# Fitting a nanobody to a helix of bacterial HU

A single phenylalanine stands out from the aliphatic, polar and charged side chains around it, the only aromatic ring at a mostly helical site. It belongs to our target, a bacterial HU family DNA-binding protein. What should a nanobody offer such a surface?

The target sequence: MNKNELGTLVASKTGLSTKDVLFIIDLILAAMKNGLCTEKRIELRGLGSFEVRERAPRKGRILATGEMIDISNYKTVVFVPGKPLKKLVNE

The starting nanobody, 116 residues long: QLQLVESGGGLVQAGGSMRLSCAASGSIADYIMGWHRQAPGKQRELVAAIIGDVATYDDSVKGRFTISRDNTKNTVYLQMNSLKVEDTAVYYCARIDLDSNPRTYWGQGTQVTVSS

Modelled complex:
């Protein structure tokens, strides 16, 4: 299911136009991106949370030379499902 | 019940500017606030929406309209610049609640008329 299909489904259930629903989805997505960048976490009760996590620095080896290098930190985003969602998908 | 009251509409010449205000009888701080418009013979359409400090706009108004809010006054604004005849409509303020019982609170609207 893509964004347009989700927008059409929600519009049919709420009486809002598909265009207006897509607008609201875009606003929500923009707010989520901003919150992840500034607060590192988005909590959605009933669904789960999105979290920014840092990977620790570690050493790696260049295979061609055998040289040890520092593999710097990077950030990743993970989704942590809440209990209600875990239960729902396992029925 | 939440009440929303729009003001600031009227007649303006094309290329002109106008600022709409929407006073709420209750808190707006944690809600999606929006401006919709309905032109004669057309469906009501969302043109600008805001949550926190993040806003999005319909392509037809992007770069010309700015939505903002003052949570201490429970007021939402729409700054409209470079107005076109096509912007003529009744403008409605809305609070869009997306909890388990979704609902939209509407104002009564304010007329904006852009003359050429």
């Amino acid at each position: 299911m893509n964004k347009n299909e989700l927008g059409t489904l929600v519009a049919s259930k709420t009486g809002l136009s598909t265009k207006d629903v897509l607008f609201i989805i875009d606003l929500i997505l923009a707010a989520m991106k901003n919150g992840l960048c500034t607060e590192k976490r988005i909590e959605l009760r009933g669904l789960g949370s999105f979290e920014v996590r840092e990977r620790a620095p570690r050493k790696g080896r260049i295979l061609a030379t055998g040289e040890m290098i520092d593999i710097s930190n990077y950030k990743t985003v993970v989704f942590v499902p809440g209990k209600p969602l875990k239960k729902l998908v396992n029925e | 019940q939440l009440q929303l009251v729009e003001s600031g509409g009227g007649l303006v010449q094309a290329g002109g500017s106008m600022r709409l205000s929407c006073a709420a009888s209750g808190s707006i701080a944690d809600y999606i606030m929006g401006w919709h418009r309905q032109a004669p013979g057309k469906q009501r359409e969302l043109v600008a929406a805001i949550i926190g400090d993040v806003a999005t706009y319909d392509d037809s108004v992007k770069g010309r309209f700015t939505i903002s809010r003052d949570n201490t006054k429970n007021t939402v604004y729409l700054q409209m610049n470079s107005l076109k005849v096509e912007d003529t409509a009744v403008y409605y303020c809305a609070r869009i609640d997306l909890d388990s019982n979704p609902r939209t609170y509407w104002g009564q609207g304010t007329q904006v008329t852009v003359s050429s």

Every structure and binding outcome here comes from computation, and nothing is measured. Residues are numbered sequentially along each chain, without an antibody numbering scheme. Substitutions are always in the binder, whose binding loops are CDR1, CDR2 and CDR3. Each candidate is built from and compared with the reference, the best design so far.

## Isoleucine 32 to methionine, tyrosine 57 to phenylalanine

The starting design has no reliable placement on the target, so its contacts are unknown. This candidate puts a more flexible side chain in CDR1 and removes a hydroxyl from CDR2. How does its predicted affinity compare?

Prediction: It falls short of the reference. Its placement is also uncertain, so no contact explains the drop.

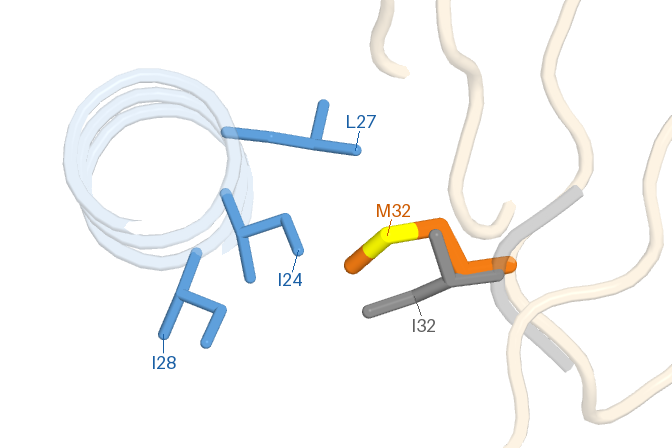
Isoleucine 32 to methionine, with the old side chain gray, the new one orange, and target Ile24, Leu27 and Ile28 blue. Throughout, dashed lines are the polar contacts of just the one model drawn; the text goes by what most predictions agree on, which may be fewer bonds.

## Alanine 49 to phenylalanine, alanine 55 to isoleucine

Two CDR2 methyl groups give way to bulky hydrophobic side chains. What is the effect on binding?

Prediction: Negative. The bulk may be hard to accommodate, though there is no trustworthy complex to check.

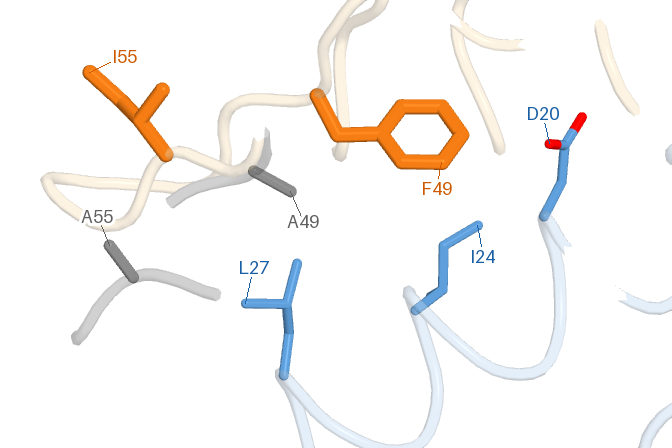
Alanine 49 to phenylalanine and alanine 55 to isoleucine, with target Asp20, Ile24 and Leu27.

## Isoleucine 51 to leucine, aspartate 58 to glutamate

Both CDR2 substitutions are conservative, one moving a branch and the other lengthening an acid. Would this candidate outcompete the reference?

Prediction: Plausibly not; they look evenly matched. The binding mode stays unresolved, and neither substitution is kept.

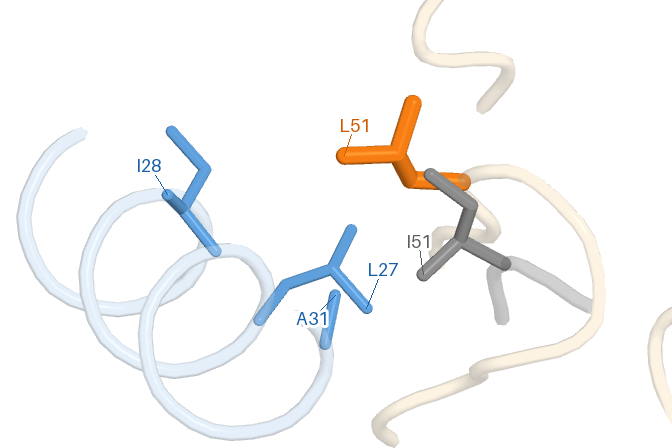
Isoleucine 51 to leucine, with target Leu27, Ile28 and Ala31.

## Isoleucine 32 to leucine, tyrosine 57 to threonine

CDR1 receives an isomer of its original residue, while CDR2 trades a ring for a small polar group. Is that a gain or a loss for binding?

Prediction: A loss. Without a dependable structure, the cause stays open.

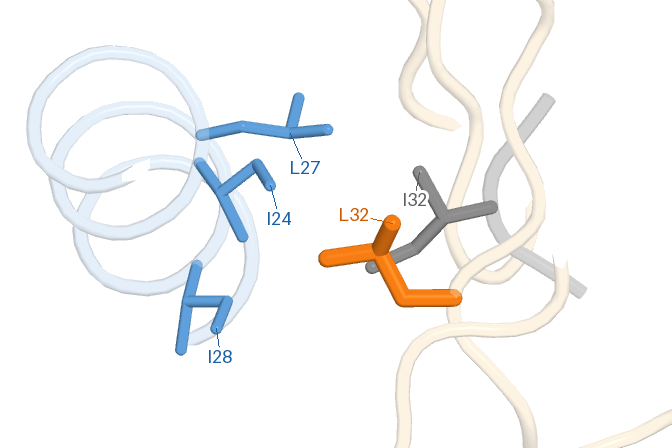
Isoleucine 32 to leucine, with target Ile24, Leu27 and Ile28.

## Isoleucine 32 to tyrosine, isoleucine 50 to tryptophan

Large aromatic rings replace branched side chains in CDR1 and CDR2. Where does this candidate stand in expected affinity?

Prediction: It trails the reference. The extra aromatic surface brings no convincing fit to interpret.

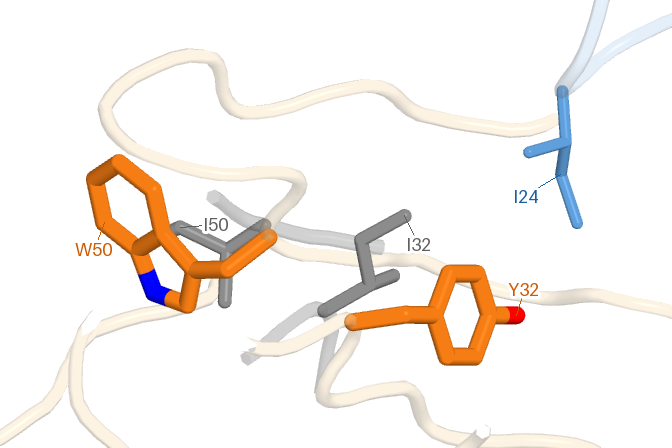
Isoleucine 32 to tyrosine and isoleucine 50 to tryptophan, with target Ile24 and the old binder laid onto the new pose.

## Isoleucine 51 to proline, valine 54 to alanine

Proline restricts the CDR2 backbone, and alanine trims a nearby side chain. What does this do to binding?

Prediction: Negative. The complex remains uncertain, so a distorted loop or lost hydrophobic surface is only a guess.

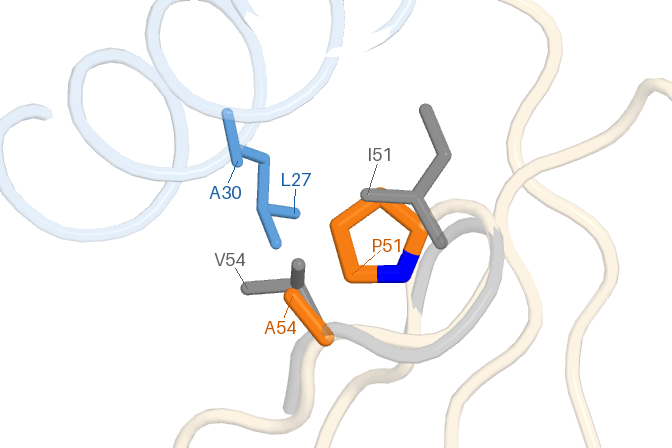
Isoleucine 51 to proline and valine 54 to alanine, with target Leu27 and Ala30 and the old binder overlaid on the new pose.

## Alanine 55 to leucine, leucine 98 to aspartate

CDR2 acquires a leucine, while CDR3 gives one up for a negative charge. Would this candidate beat the reference to the target?

Prediction: No, plausibly it would lose. Burying a carboxylate is generally costly, but no reliable structure shows that happening here.

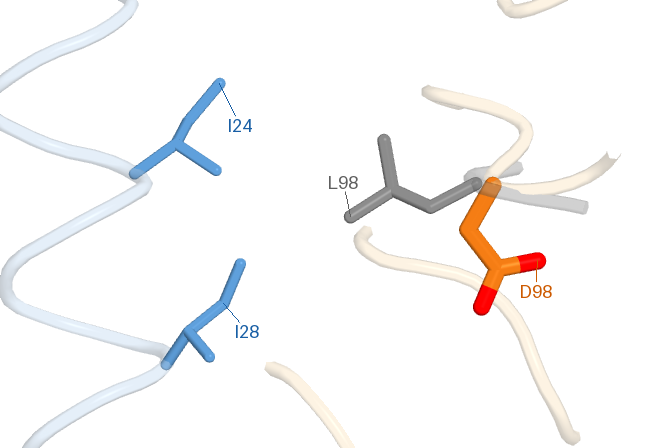
Leucine 98 to aspartate, with target Ile24 and Ile28.

## Valine 54 to leucine, tyrosine 57 to valine

One CDR2 side chain grows by a carbon, and another loses its ring. Does binding gain or lose?

Prediction: Neither one. The placement is still doubtful, and we cannot tell two harmless changes from two that cancel.

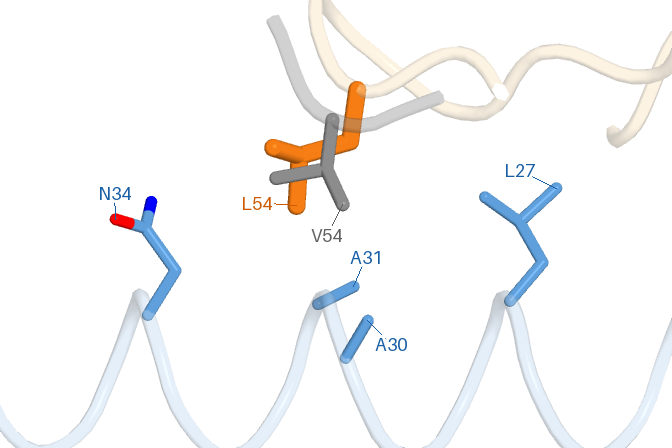
Valine 54 to leucine, with target Leu27, Ala30, Ala31 and Asn34.

## Isoleucine 51 to threonine, leucine 98 to phenylalanine

CDR2 becomes more polar, and CDR3 takes an aromatic ring. How does the modelled affinity compare?

Prediction: It matches the reference closely. No clear interface emerges, and the starting design remains the reference.

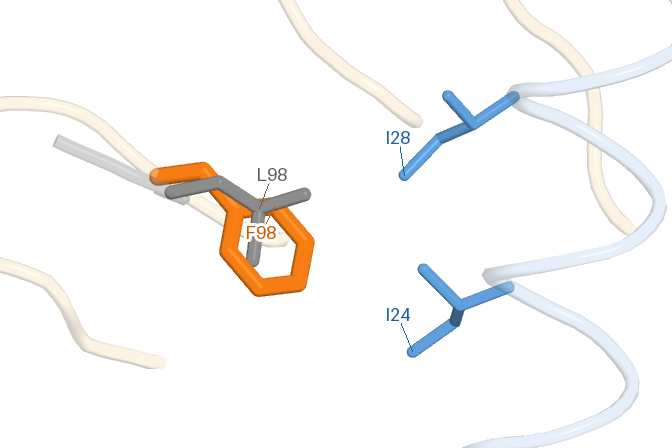
Leucine 98 to phenylalanine, with target Ile24 and Ile28.

## Threonine 56 to lysine, serine 100 to alanine

A long, positively charged side chain enters CDR2, and a hydroxyl leaves CDR3. Neither old residue has known contacts. Briefly, what is the effect on binding?

Prediction: Positive, and by a large margin. This candidate becomes the reference, and it has a credible position on the target.

Binder Lys56 lies against target Phe23, Asp26 and Leu27, while binder Ala100 makes no lasting contact. Lysine plausibly suits this spot because its hydrocarbon stem can cover the ring and the leucine while its charge complements the aspartate, although no salt bridge is established. That points to position 56, but the paired substitutions leave the credit unproven.

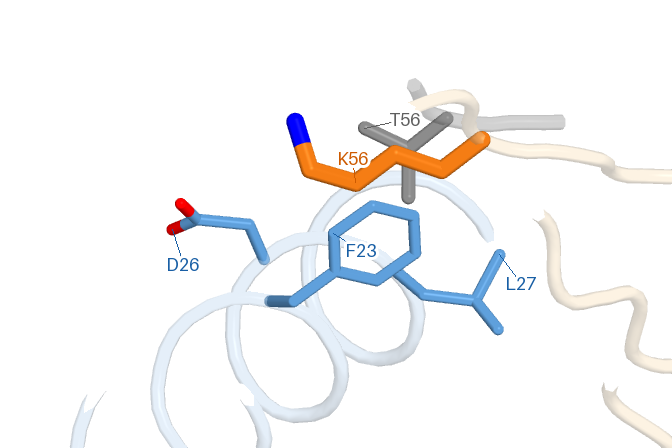
Threonine 56 to lysine, with target Phe23, Asp26 and Leu27.

## Isoleucine 32 to valine, threonine 104 to arginine

In CDR1, Ile32 rests on target Ile28. In CDR3, Thr104 only grazes target Thr14 and Leu16. Would a candidate that shortens the first and puts a long cation at the second outcompete the reference?

Prediction: No, it would probably lose. Binder Val32 meets target Ile24 instead, and binder Arg104 and Val54 settle against target Leu16 and Leu27, respectively. However, binder Glu45 loses its salt bridge to target Lys19, and binder Trp106 leaves target Leu16. These losses may outweigh the new contacts.

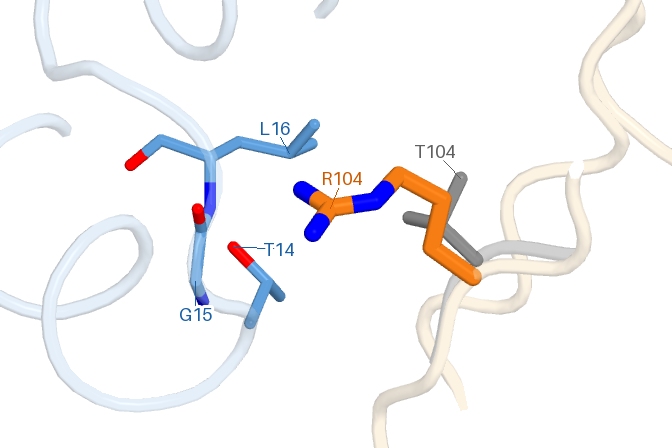
Threonine 104 to arginine, with target Thr14, Gly15 and Leu16.

## Isoleucine 51 to leucine, lysine 56 to phenylalanine

Both CDR2 residues touch target Leu27, and the lysine also covers target Phe23 and Asp26. Would an isomer at 51 and a ring at 56 be a gain or a loss?

Prediction: A large loss. The binder no longer has a reliable placement. A rigid, uncharged ring may be a poor neighbor for target Asp26. Still, binder Leu51 is not cleared, since its earlier neutral showing comes from a pair with no defined interface.

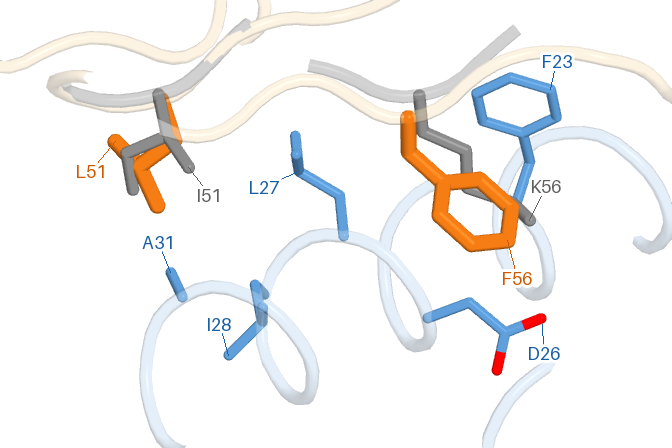
Isoleucine 51 to leucine and lysine 56 to phenylalanine, with target Phe23, Asp26, Leu27, Ile28 and Ala31.

## Aspartate 99 to serine, proline 102 to glutamate

In CDR3, Asp99 has no consistent partner, and Pro102 just brushes target Lys13 and Thr14. These substitutions move a negative charge along the loop and free its backbone. How does the predicted affinity compare?

Prediction: It outperforms the reference and takes its place. Neither new residue holds a contact with the target, but binder Leu98 now nestles against target Val10 and Ile24. The benefit may be indirect, with the altered loop presenting its leucine better.

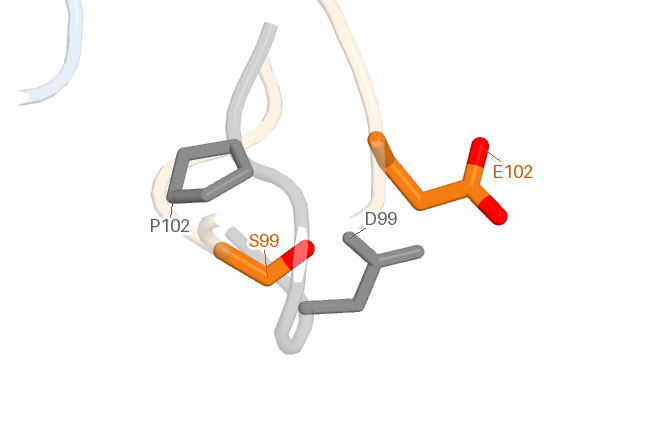
Aspartate 99 to serine and proline 102 to glutamate, with the old binder laid onto the new pose and no target residue close enough to draw.

## Lysine 56 to threonine, leucine 98 to serine

Binder Lys56 spans target Phe23, Asp26 and Leu27, while binder Leu98 covers target Val10 and Ile24. Both become short, hydroxyl-bearing residues. What is the effect on binding?

Prediction: Strongly negative. The complex loses its defined arrangement, probably because the small polar groups cannot replace the hydrocarbon packing of CDR2 and CDR3. Their shares of the damage cannot be separated.

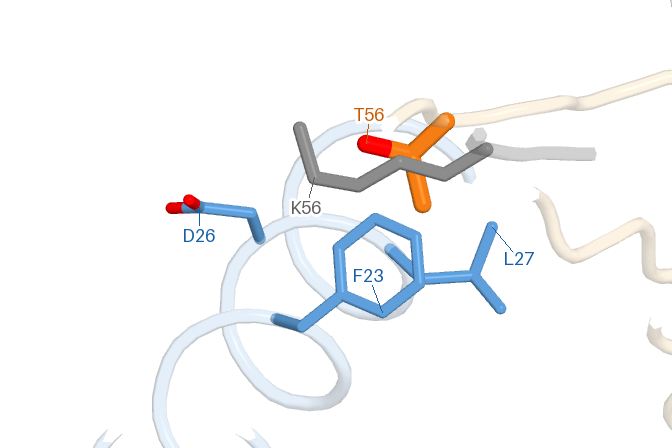
Lysine 56 to threonine, with target Phe23, Asp26 and Leu27.

## Valine 54 to glutamine, lysine 56 to glutamine

Binder Val54 sits on target Leu27, Ala30, Ala31 and Asn34, along the helix from the lysine's patch at target Phe23 and Asp26. Would a candidate with neutral amides at both positions outcompete the reference?

Prediction: No, plausibly it would come second. Binder Gln54 loses target Asn34 and binder Gln56 loses target Asp26, though both keep their nonpolar partners. An amide may suit the greasy patch less well at 54, and it offers no countercharge at 56.

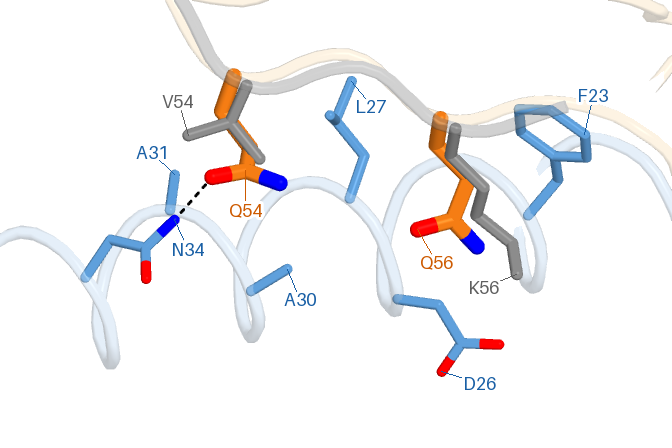
Valine 54 to glutamine and lysine 56 to glutamine, with target Phe23, Asp26, Leu27, Ala30, Ala31 and Asn34.

## Alanine 49 to isoleucine, isoleucine 50 to valine

In CDR2, Ala49 tucks against target Phe23, and Ile50 only skims target Leu27. Is enlarging the first and shrinking the second a gain or a loss?

Prediction: A loss, and a large one. No dependable binding mode remains. The likelier cause is that isoleucine crowds the target's ring where a methyl group fits, though the valine may contribute.

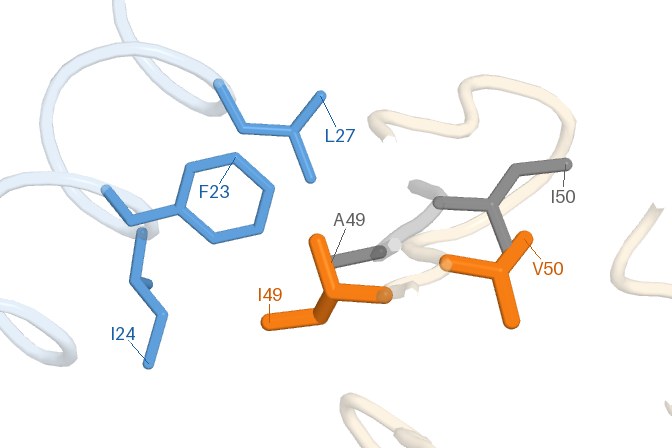
Alanine 49 to isoleucine and isoleucine 50 to valine, with target Phe23, Ile24 and Leu27.

## Isoleucine 50 to aspartate, aspartate 97 to glutamate

Binder Ile50 makes glancing contact with target Leu27, as does Asp97 of CDR3 with target Thr14. With one acid added and another lengthened, how does the expected affinity compare?

Prediction: It is about level with the reference, which stays. Binder Asp50 still skims target Leu27, and binder Glu97 brushes target Thr14 and Leu16. Both positions seem peripheral, which may explain the tolerance. Binder Ala49 also slips off target Phe23, with no evident net cost.

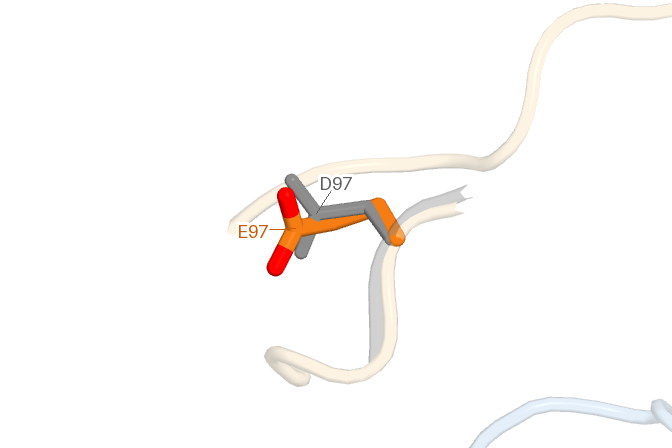
Aspartate 97 to glutamate, with no target residue near enough to draw.

## Valine 54 to methionine, aspartate 97 to serine

Binder Val54 covers target Leu27, Ala30, Ala31 and Asn34, while binder Asp97 scarcely reaches target Thr14. The first grows longer and the second loses its charge. What is the effect on binding?

Prediction: Positive. Both substitutions are kept. Binder Met54 retains the valine's partners, and binder Ser97 lightly touches target Thr14 and Leu16. Elsewhere, binder Ile32 gains target Ile24, and binder Leu98 gains target Val21. Flexible methionine may mold to the shallow surface over the alanines, or removing the acid may let CDR3 settle closer.

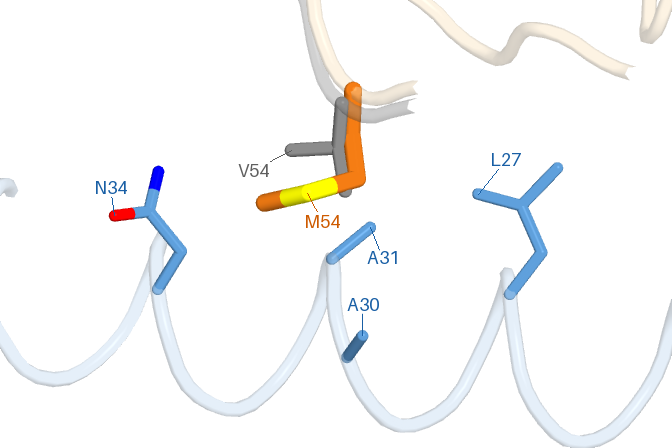
Valine 54 to methionine, with target Leu27, Ala30, Ala31 and Asn34.

## The resulting design

That last candidate is the best overall, predicted to bind far better than the start, although its modelled interface is only moderately certain. It carries Met54, Lys56, Ser97, Ser99, Ala100 and Glu102.

Its sequence: QLQLVESGGGLVQAGGSMRLSCAASGSIADYIMGWHRQAPGKQRELVAAIIGDMAKYDDSVKGRFTISRDNTKNTVYLQMNSLKVEDTAVYYCARISLSANERTYWGQGTQVTVSS

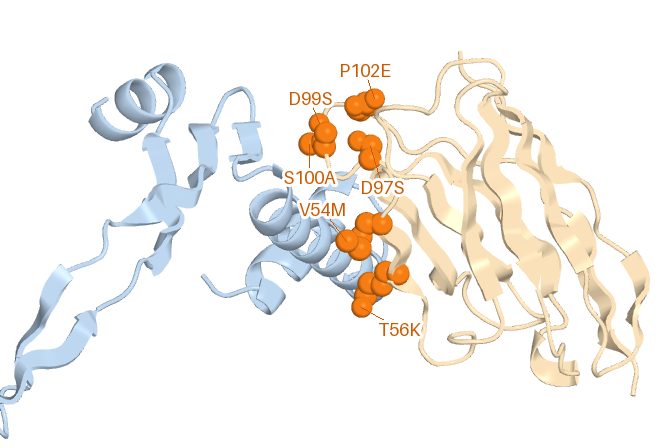
The whole complex, with the target pale blue, the binder pale orange, and side chains that differ from the start as orange spheres.

## What does this target want from a binder?

The predictions favor covering the hydrophobic helical face around target Phe23, Ile24 and Leu27, largely with CDR2. They favor lysine at binder position 56, with a long stem and a positive charge for the patch around target Asp26. At 54 they favor a hydrophobic side chain such as methionine, at 51 an isoleucine against target Leu27, and at 49 a small residue beside the target's ring.

Aliphatic residues from the other loops complete the modelled core: binder Ile32 on target Ile24 and Ile28, binder Ile96 on target Ile24, and binder Leu98 on target Val10, Val21 and Ile24. The binder's framework contributes Leu46, which lies against target Asp20, Phe23 and Ile24 and makes a backbone hydrogen bond to that aspartate. Two binder acids, Glu45 and Asp58, form salt bridges with target Lys19.

The predictions disfavor candidates with bulk at binder position 49, a small polar or acidic residue at 98, or any of the tested replacements for Ile32 or Lys56. They leave more freedom at 97, 99, 100 and 102, where changes may help neighboring residues pack. Because every candidate carries a pair of substitutions, each preference for a single position remains an inference.